# Fitting an antibody to a tail fiber assembly protein

A tryptophan sits in a proline-rich loop near the end of the target, a tail fiber assembly protein. That loop and the neighbouring helices form the site for our binder, an antibody Fv.

Target sequence: MVDGALVDAADYSRFYIDAVGVKHIEQHDETWQEIECGYSDVLIKDGSAWRLKTEKDVYQEQYKAVDDKRQSEYTQRVRPYLEEAEIKKHMGEQSEYDRLMDLAVQEREKIQTENPWPTPPTK

Starting design: VH: EVQLVQSGAEVKKPGASVKVSCEASGYSFTEGAMNWVRQATGQGPEWMGWMHPLLDETGYAQKFQGRVTLTGDTSISTAYMELSSLRSEDTAVYYCARGGKEDRERGGGPFDLWGRGTLVTVSS VL: DIVMTQSPSILSASVGDRVTITCRASQTYVFELAWYQQKPAEAPKLLIYKIPKLQSGVPSRFSGSGSGTEFTLTISSLQPDDFGIYYCQQSNETPSNFGQGTKVEIK

In silico complex, binder last:
Amino acid sequence: MVDGALVDAADYSRFYIDAVGVKHIEQHDETWQEIECGYSDVLIKDGSAWRLKTEKDVYQEQYKAVDDKRQSEYTQRVRPYLEEAEIKKHMGEQSEYDRLMDLAVQEREKIQTENPWPTPPTK
Amino acid sequence: EVQLVQSGAEVKKPGASVKVSCEASGYSFTEGAMNWVRQATGQGPEWMGWMHPLLDETGYAQKFQGRVTLTGDTSISTAYMELSSLRSEDTAVYYCARGGKEDRERGGGPFDLWGRGTLVTVSS
Amino acid sequence: DIVMTQSPSILSASVGDRVTITCRASQTYVFELAWYQQKPAEAPKLLIYKIPKLQSGVPSRFSGSGSGTEFTLTISSLQPDDFGIYYCQQSNETPSNFGQGTKVEIK
Repeated sequence: MVDGALVDAADYSRFYIDAVGVKHIEQHDETWQEIECGYSDVLIKDGSAWRLKTEKDVYQEQYKAVDDKRQSEYTQRVRPYLEEAEIKKHMGEQSEYDRLMDLAVQEREKIQTENPWPTPPTK
Repeated sequence: EVQLVQSGAEVKKPGASVKVSCEASGYSFTEGAMNWVRQATGQGPEWMGWMHPLLDETGYAQKFQGRVTLTGDTSISTAYMELSSLRSEDTAVYYCARGGKEDRERGGGPFDLWGRGTLVTVSS
Repeated sequence: DIVMTQSPSILSASVGDRVTITCRASQTYVFELAWYQQKPAEAPKLLIYKIPKLQSGVPSRFSGSGSGTEFTLTISSLQPDDFGIYYCQQSNETPSNFGQGTKVEIK
């Protein structure tokens, strides 16, 4: 559906894009950007303007999602070992410090295996 | 077969700029970040920054921020390092380097593949 | 920034010696530490990455150990080909800094 009306979107190759990214056949607001695209084309906002979403954009979004997930997991699953290790170091318990640091490394590697980076798009 | 091929040695005057190229061969240039490392005679390597041709991300060591520009041309699988406002202390061998299989997507080491280096000499 | 400090700066050794080089991080919690060997007029060669992992093609006499802020590279029996300069590098975060180097030379 375009502009709230039932239309055959396959008949159109040009749309006016409103402030929230909805495609319209007619320009109801002079500020709407005109884009040559198909109805099913996915758009992305790049700065103040709309453009076609590419495989590169998808890759960048997937990469950021994995990176955010890894950082969240490091905070939840690795930091507790680091905090305990620091306490053991201050108590002079070197053997426990070493054990906890090894656990921290192992957990970090497990998180990375569980959350692999996305495959880059082919050229 | 897998290699990084760098441009030849450069001699520059203070205040000039230099642009060093690094062509990736035998692997996909766009699959990972390219890093740049320099090494002055008798000193340890110094990491300068990274550029990822698909993520459109760059990162620079603060020491070089404002003077270094890292770019890439995916059509010829080539990375570039441009350093401006050259000084005599910029005399060094400049390397491009790539992360290992598990580390290619982000800047920083470890680096399992290095170019042969490009000597840049800055003298008046 | 994480500063990496190596010791000793110069190490004189004989073929067959067991050699140990130390790298210390300025911050607690370096998880990814690598070691490189550099010969004159060559780029550094990766030996050890994400301690203790050995890079493919590197002889098993090389080993890495350590955790937290203190790391070592050990050569169990020094060979003639092992003389050169060794560097550590942290890859926890950018800038991905190197140590200042340890020269291993013939005694």

All structures and binding effects described here are computed by a structure prediction model, not measured at the bench. Residues are numbered sequentially along each chain, without a standard antibody scheme. Binder residues are marked heavy or light.

At the start, heavy L54 and L55 rest against target Y59, heavy E105 and R106 meet target Y63 and the tryptophan, W117, and the light chain covers target L82 and R108. Each variant is made from and compared with the reference, meaning the best design so far.

## The light-chain edge

Problem: What does light E32D, in CDR-L1, do to the starting design?

Solution: It brings a predicted loss. Light E32 lies against target R108 and forms a salt bridge with it, whereas the variant cannot be placed reliably. Aspartate keeps the charge but is one carbon shorter, so reach may matter here. The glutamate stays.

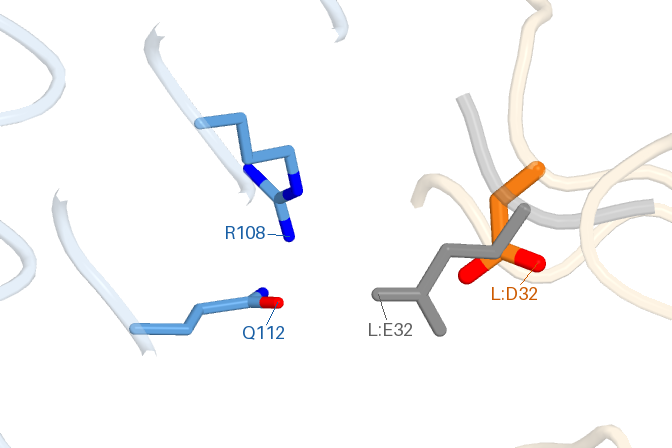
Light E32D near target R108 and Q112, with the old side chain in gray, the new one in orange and target residues in blue. Dashes in these pictures mark polar contacts in a single prediction; the text goes by what most predictions agree on, which may be fewer bonds.

Problem: How does light Y29H fare in the same loop?

Solution: The variant is less likely to bind, by the model, and is dropped. Light Y29 touches target L82 and M101 and hydrogen-bonds to target E86 and the L82 backbone. With the smaller histidine ring, the model settles on no dependable arrangement, leaving the cause of the loss unclear.

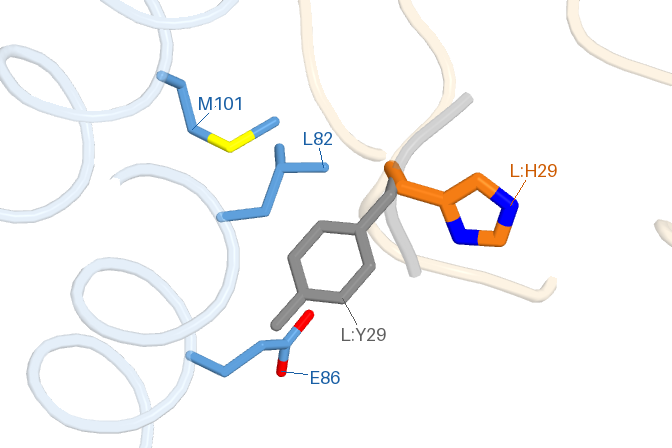
Light Y29H beside target L82, E86 and M101.

## The heavy-chain CDR-H3 loop

Problem: What follows from putting a proline into CDR-H3 with heavy K101P?

Solution: A predicted gain follows, and this variant becomes the reference. Neither residue has a lasting contact with the target, and heavy R106 even loses its salt bridge to target D67. The contacts do not explain the gain, though proline may restrict the loop to a useful shape.

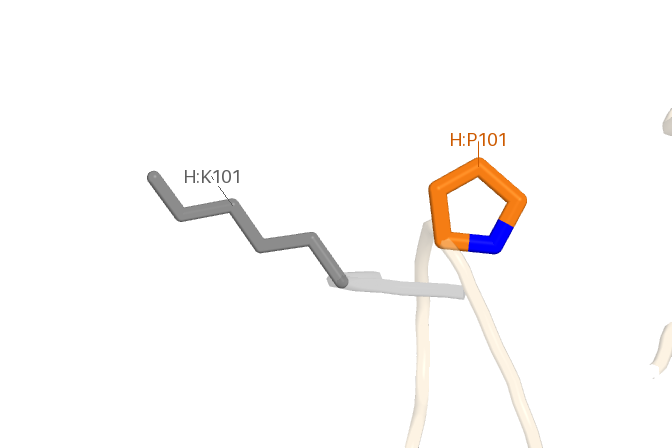
Heavy K101P, with no target residue near enough to draw.

Problem: Two positions along, what is the effect of heavy D103Y?

Solution: The predicted loss is large, and the change is discarded. In the reference, heavy D103 forms a salt bridge with target R70 and a hydrogen bond with target W117. The variant yields no trustworthy complex. One possibility is that a bulky ring cannot fit where the small acid sits.

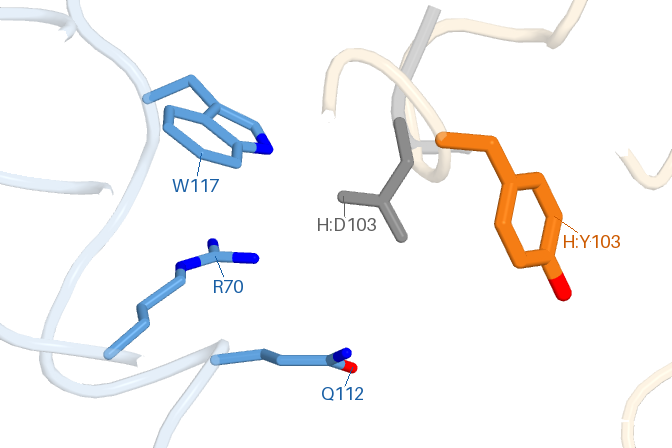
Heavy D103Y with target R70, Q112 and W117.

Problem: How does another proline, heavy R106P, affect the design?

Solution: By the model, it is more likely to bind, so the change is carried forward. The arginine only grazes target Y63 in this reference, while proline sits against it. Heavy E105 leaves that tyrosine and gains a salt bridge to target R70, and light E32 loses its packing against target R108. Proline plausibly offers the aromatic ring a compact nonpolar surface while stiffening the loop.

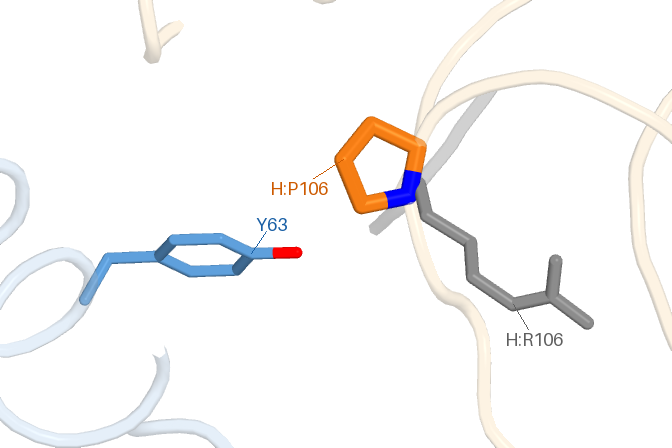
Heavy R106P next to target Y63.

Problem: What happens when heavy R104S shortens a nearby arginine?

Solution: Predicted binding is essentially unchanged, and the reference stands. Faint contacts with target Y63 and W117 give way to a serine hydrogen bond with target Q112, and light E32 settles back against target R108. However, heavy D103 and E105 both lose their salt bridges to target R70, and heavy D103 loses its bond to target W117. These shifts may cancel out.

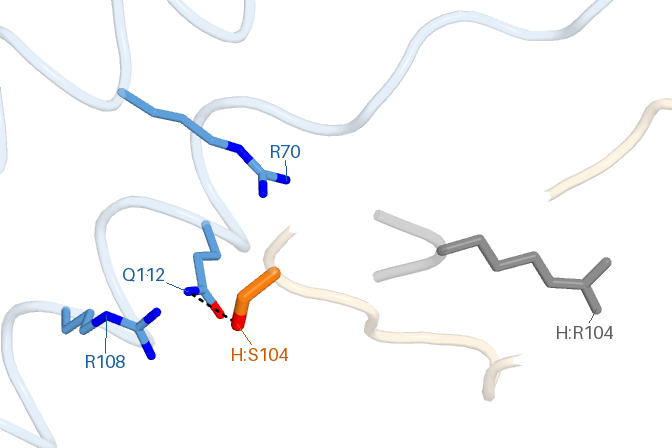
Heavy R104S near target R70, R108 and Q112, with the old binder laid onto the new pose.

Problem: How does the model respond to heavy D103L?

Solution: It rates the variant about level with the reference, which is retained. Leucine makes no stable contact, giving up the links to target R70 and W117. Heavy R104 gains a backbone hydrogen bond to target Y63, while light K53 loses its salt bridge to target E109. The aspartate's bonds therefore seem dispensable, suggesting that the trouble with tyrosine is its size or shape.

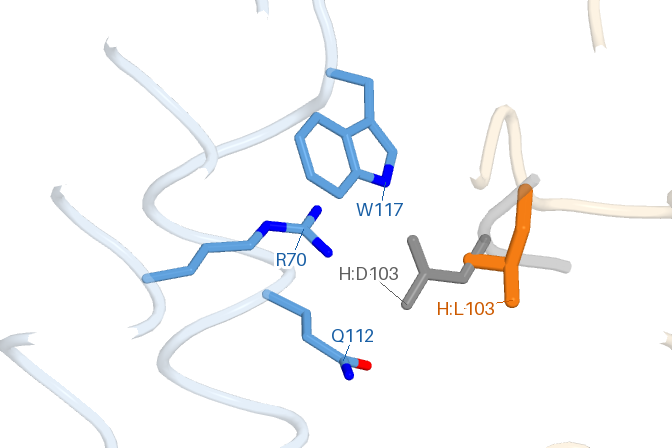
Heavy D103L with target R70, Q112 and W117.

Problem: What comes of reworking the loop with heavy G99L+G100T+R104I+P106R?

Solution: The result is a predicted loss, and none of these changes is kept. Heavy positions 99 and 100 have no regular target partner before or after. Heavy I104 and R106 make backbone hydrogen bonds to target Y63, and the arginine also leans on that ring and pairs with target D67. Light K53 loses its bridge to target E109. Replacing two glycines and a proline may disturb the loop despite the added bonds, but no single change can be blamed.

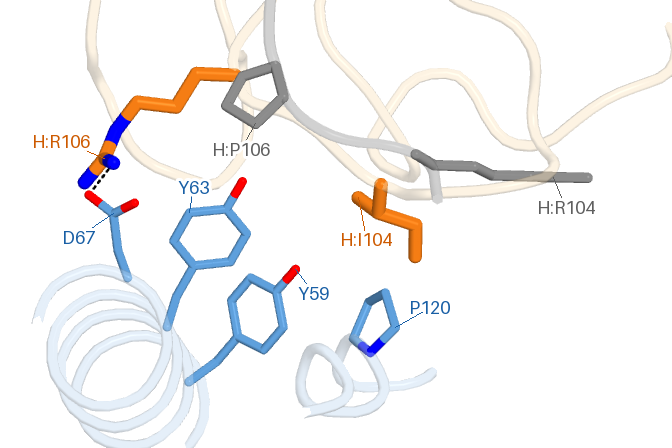
Heavy R104I+P106R with target Y59, Y63, D67 and P120.

## CDR-H3 and its flanking loops

Problem: In CDR-H1, what does heavy T30N do?

Solution: It makes little predicted difference and is not adopted. Threonine just brushes target P120, whereas asparagine rests on it and hydrogen-bonds to the backbone of target P121. An added contact does not necessarily improve a design.

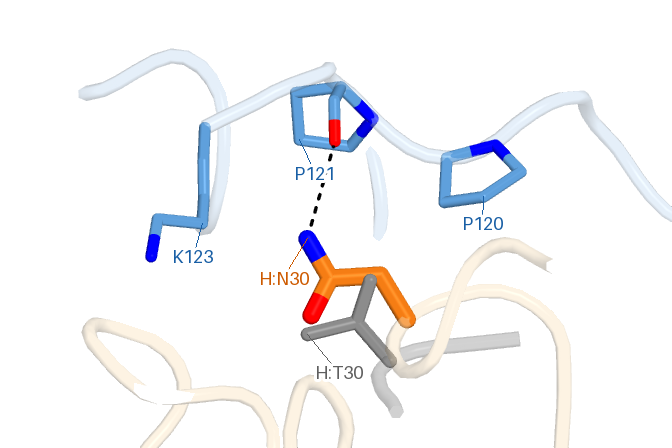
Heavy T30N beside target P120, P121 and K123.

Problem: Back in CDR-L1, how does light Y29N compare with the reference?

Solution: The two are about equally likely to bind, by the model, so tyrosine remains. Its packing against target L82 is replaced by a glancing contact with target M101, and heavy L55 loses its packing against target Q60. In this background, the aromatic ring appears unnecessary.

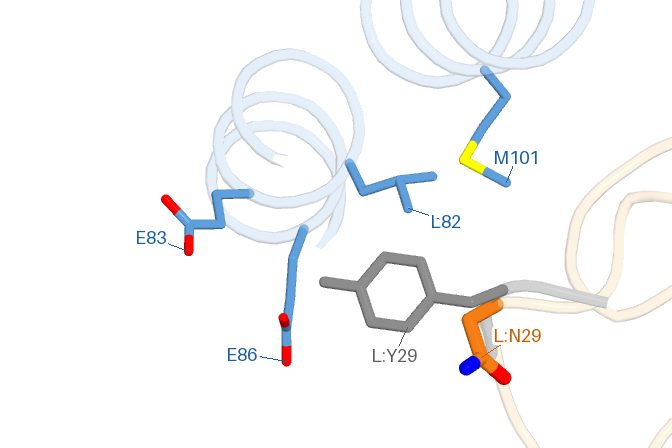
Light Y29N near target L82, E83, E86 and M101.

Problem: What is the outcome of heavy L54D+L55T+D103E+R104L, spanning CDR-H2 and CDR-H3?

Solution: The model finds this variant far less likely to bind, and it is set aside. In the reference, heavy L54 nestles among target K56, Y59, P120 and P121, and heavy L55 covers target Y59, Q60 and Y63. Heavy D103 bonds to target R70 and W117, while heavy R104 makes only slight contact. The variant has no reliable placement. Making two leucines polar could spoil a nonpolar patch, but the four changes cannot be separated.

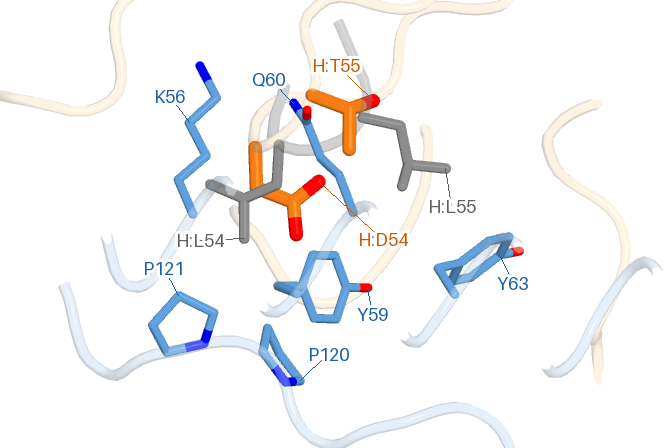
Heavy L54D+L55T laid onto the earlier design's pose, with target K56, Y59, Q60, Y63, P120 and P121.

Problem: What does exchanging proline for alanine, heavy P106A, do in CDR-H3?

Solution: It gives a predicted loss, so proline is retained. Alanine scarcely reaches target Y63, and heavy E105 moves against that ring and loses its salt bridge to target R70. Since both alanine and arginine trail proline, its particular shape and backbone restraint probably matter.

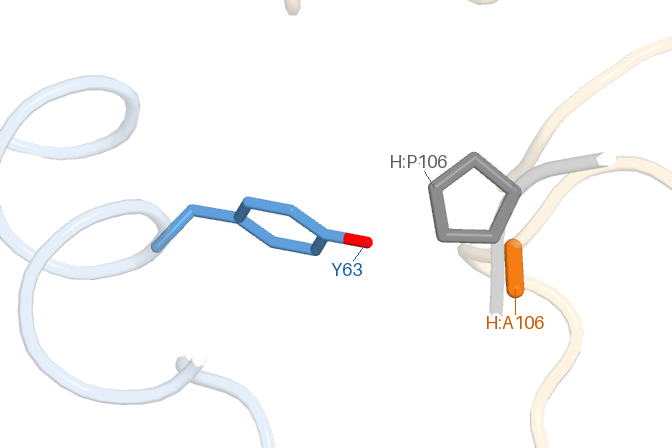
Heavy P106A next to target Y63.

Problem: How do heavy L55I+E57K in CDR-H2 and light Y29H+F31L in CDR-L1 fare together?

Solution: They produce a predicted gain, and all four enter the reference. Heavy I55 keeps the leucine's contacts with target Y59, Q60 and Y63. Heavy K57 skims target D67, where the glutamate has no steady partner. Light H29 loosens the contact with target L82, while light L31 keeps target L82, V105 and R108 and adds A104.

Elsewhere, heavy H52 comes to rest on target Y59 and Y63, and heavy E105 on target Y74, while heavy D56 loses its bonds to target K56 and Q60. Better nonpolar fit may be responsible, though no change is isolated. Light Y29H, a predicted loss alone in the starting design, is at least tolerated in this company.

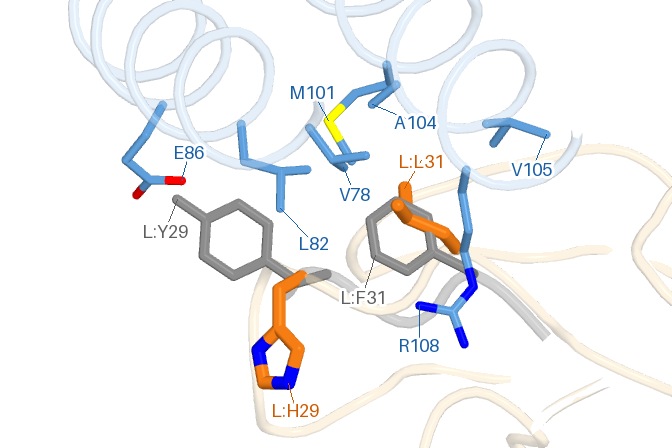
Light Y29H+F31L with target V78, L82, E86, M101, A104, V105 and R108.

## Around the target's arginines

Problem: What is the effect of heavy R104H in CDR-H3?

Solution: The prediction hardly moves, and the reference keeps its arginine. Both residues hydrogen-bond to target W117 through their own backbone, which may explain why the side chain matters little. Heavy K57 gains a salt bridge to target D67 without evident benefit.

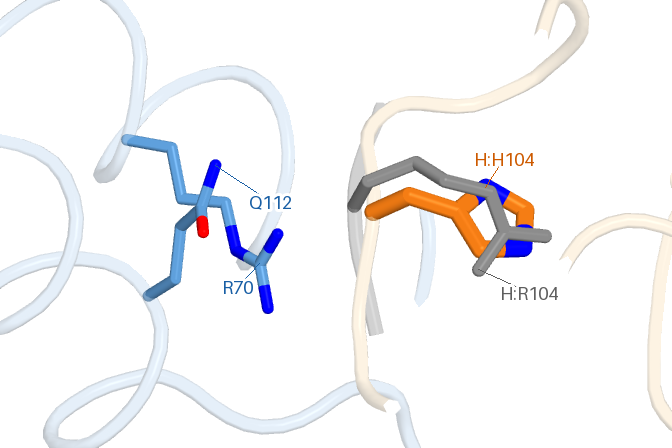
Heavy R104H near target R70 and Q112.

Problem: Next door, what happens with heavy E105I?

Solution: Binding becomes less likely, by the model, and the change is rejected. Although close to the like charge of target D67, heavy E105 hydrogen-bonds to target Q71 and Y74, lies against the latter and forms a salt bridge with target R108. Isoleucine instead meets target Y63 and W117. Heavy H52 and P106 lose their packing against target Y63, and heavy R104 loses its bond to target W117, though heavy D56 pairs again with target K56. The new contacts apparently cannot replace the glutamate's polar network.

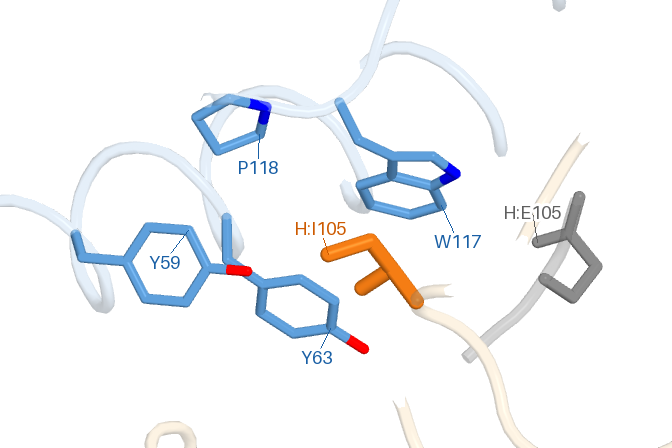
Heavy E105I with target Y59, Y63, W117 and P118, the old binder laid onto the new pose.

Problem: How does a larger side chain, light L31W, fare in CDR-L1?

Solution: The model predicts a loss, so leucine stays. Tryptophan still touches target L82, V105 and R108 but misses A104. Light E32 loses its packing against target R108 and its hydrogen bond to target Q112, and light N92 loses its backbone bond to target R108. The large ring may push these neighbours out of position.

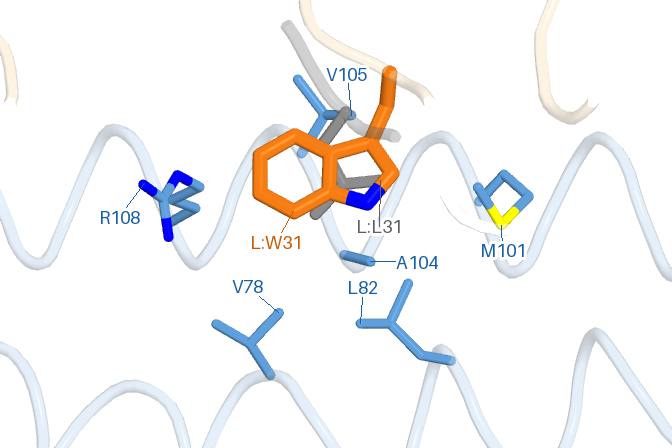
Light L31W among target V78, L82, M101, A104, V105 and R108.

## The whole interface

The best design overall carries heavy L55I+E57K+K101P+R106P and light Y29H+F31L. By the model, it is far more likely to bind than the start, and its interface is predicted with moderate confidence.

Final design: VH: EVQLVQSGAEVKKPGASVKVSCEASGYSFTEGAMNWVRQATGQGPEWMGWMHPLIDKTGYAQKFQGRVTLTGDTSISTAYMELSSLRSEDTAVYYCARGGPEDREPGGGPFDLWGRGTLVTVSS VL: DIVMTQSPSILSASVGDRVTITCRASQTHVLELAWYQQKPAEAPKLLIYKIPKLQSGVPSRFSGSGSGTEFTLTISSLQPDDFGIYYCQQSNETPSNFGQGTKVEIK

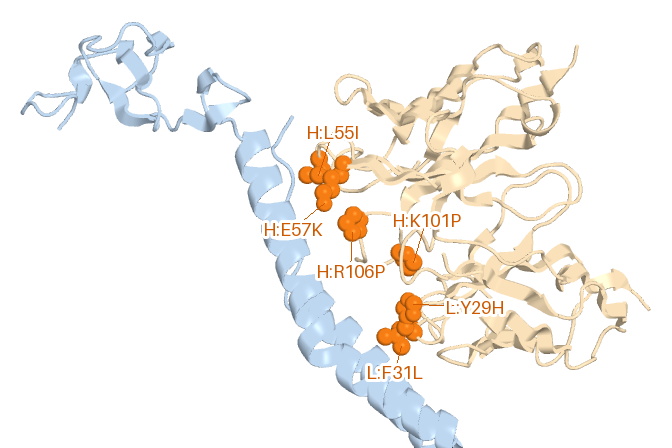
The whole final complex, with the target in pale blue, the binder in pale orange and side chains that differ from the start as orange spheres.

On the heavy chain, the predictions favor nonpolar side chains facing target Y59 and Y63: leucine at 54, leucine or isoleucine at 55, and proline at 106. The evidence for the first two comes from contacts and combined changes. They also favor proline at heavy 101, perhaps for loop shape, and glutamate at heavy 105, reaching target Q71, Y74 and R108.

On the light chain, the favored design places a medium-sized nonpolar residue at 31 against target L82, A104 and V105, and a glutamate at 32 to pair with target R108. Heavy 30 and 104 appear more permissive, as does light 29 in some backgrounds.

The predictions argue against tyrosine at heavy 103, tryptophan at light 31, a shorter acid at light 32, isoleucine at heavy 105 and giving up the proline at heavy 106. More tentatively, they discourage polar residues at heavy 54 and 55.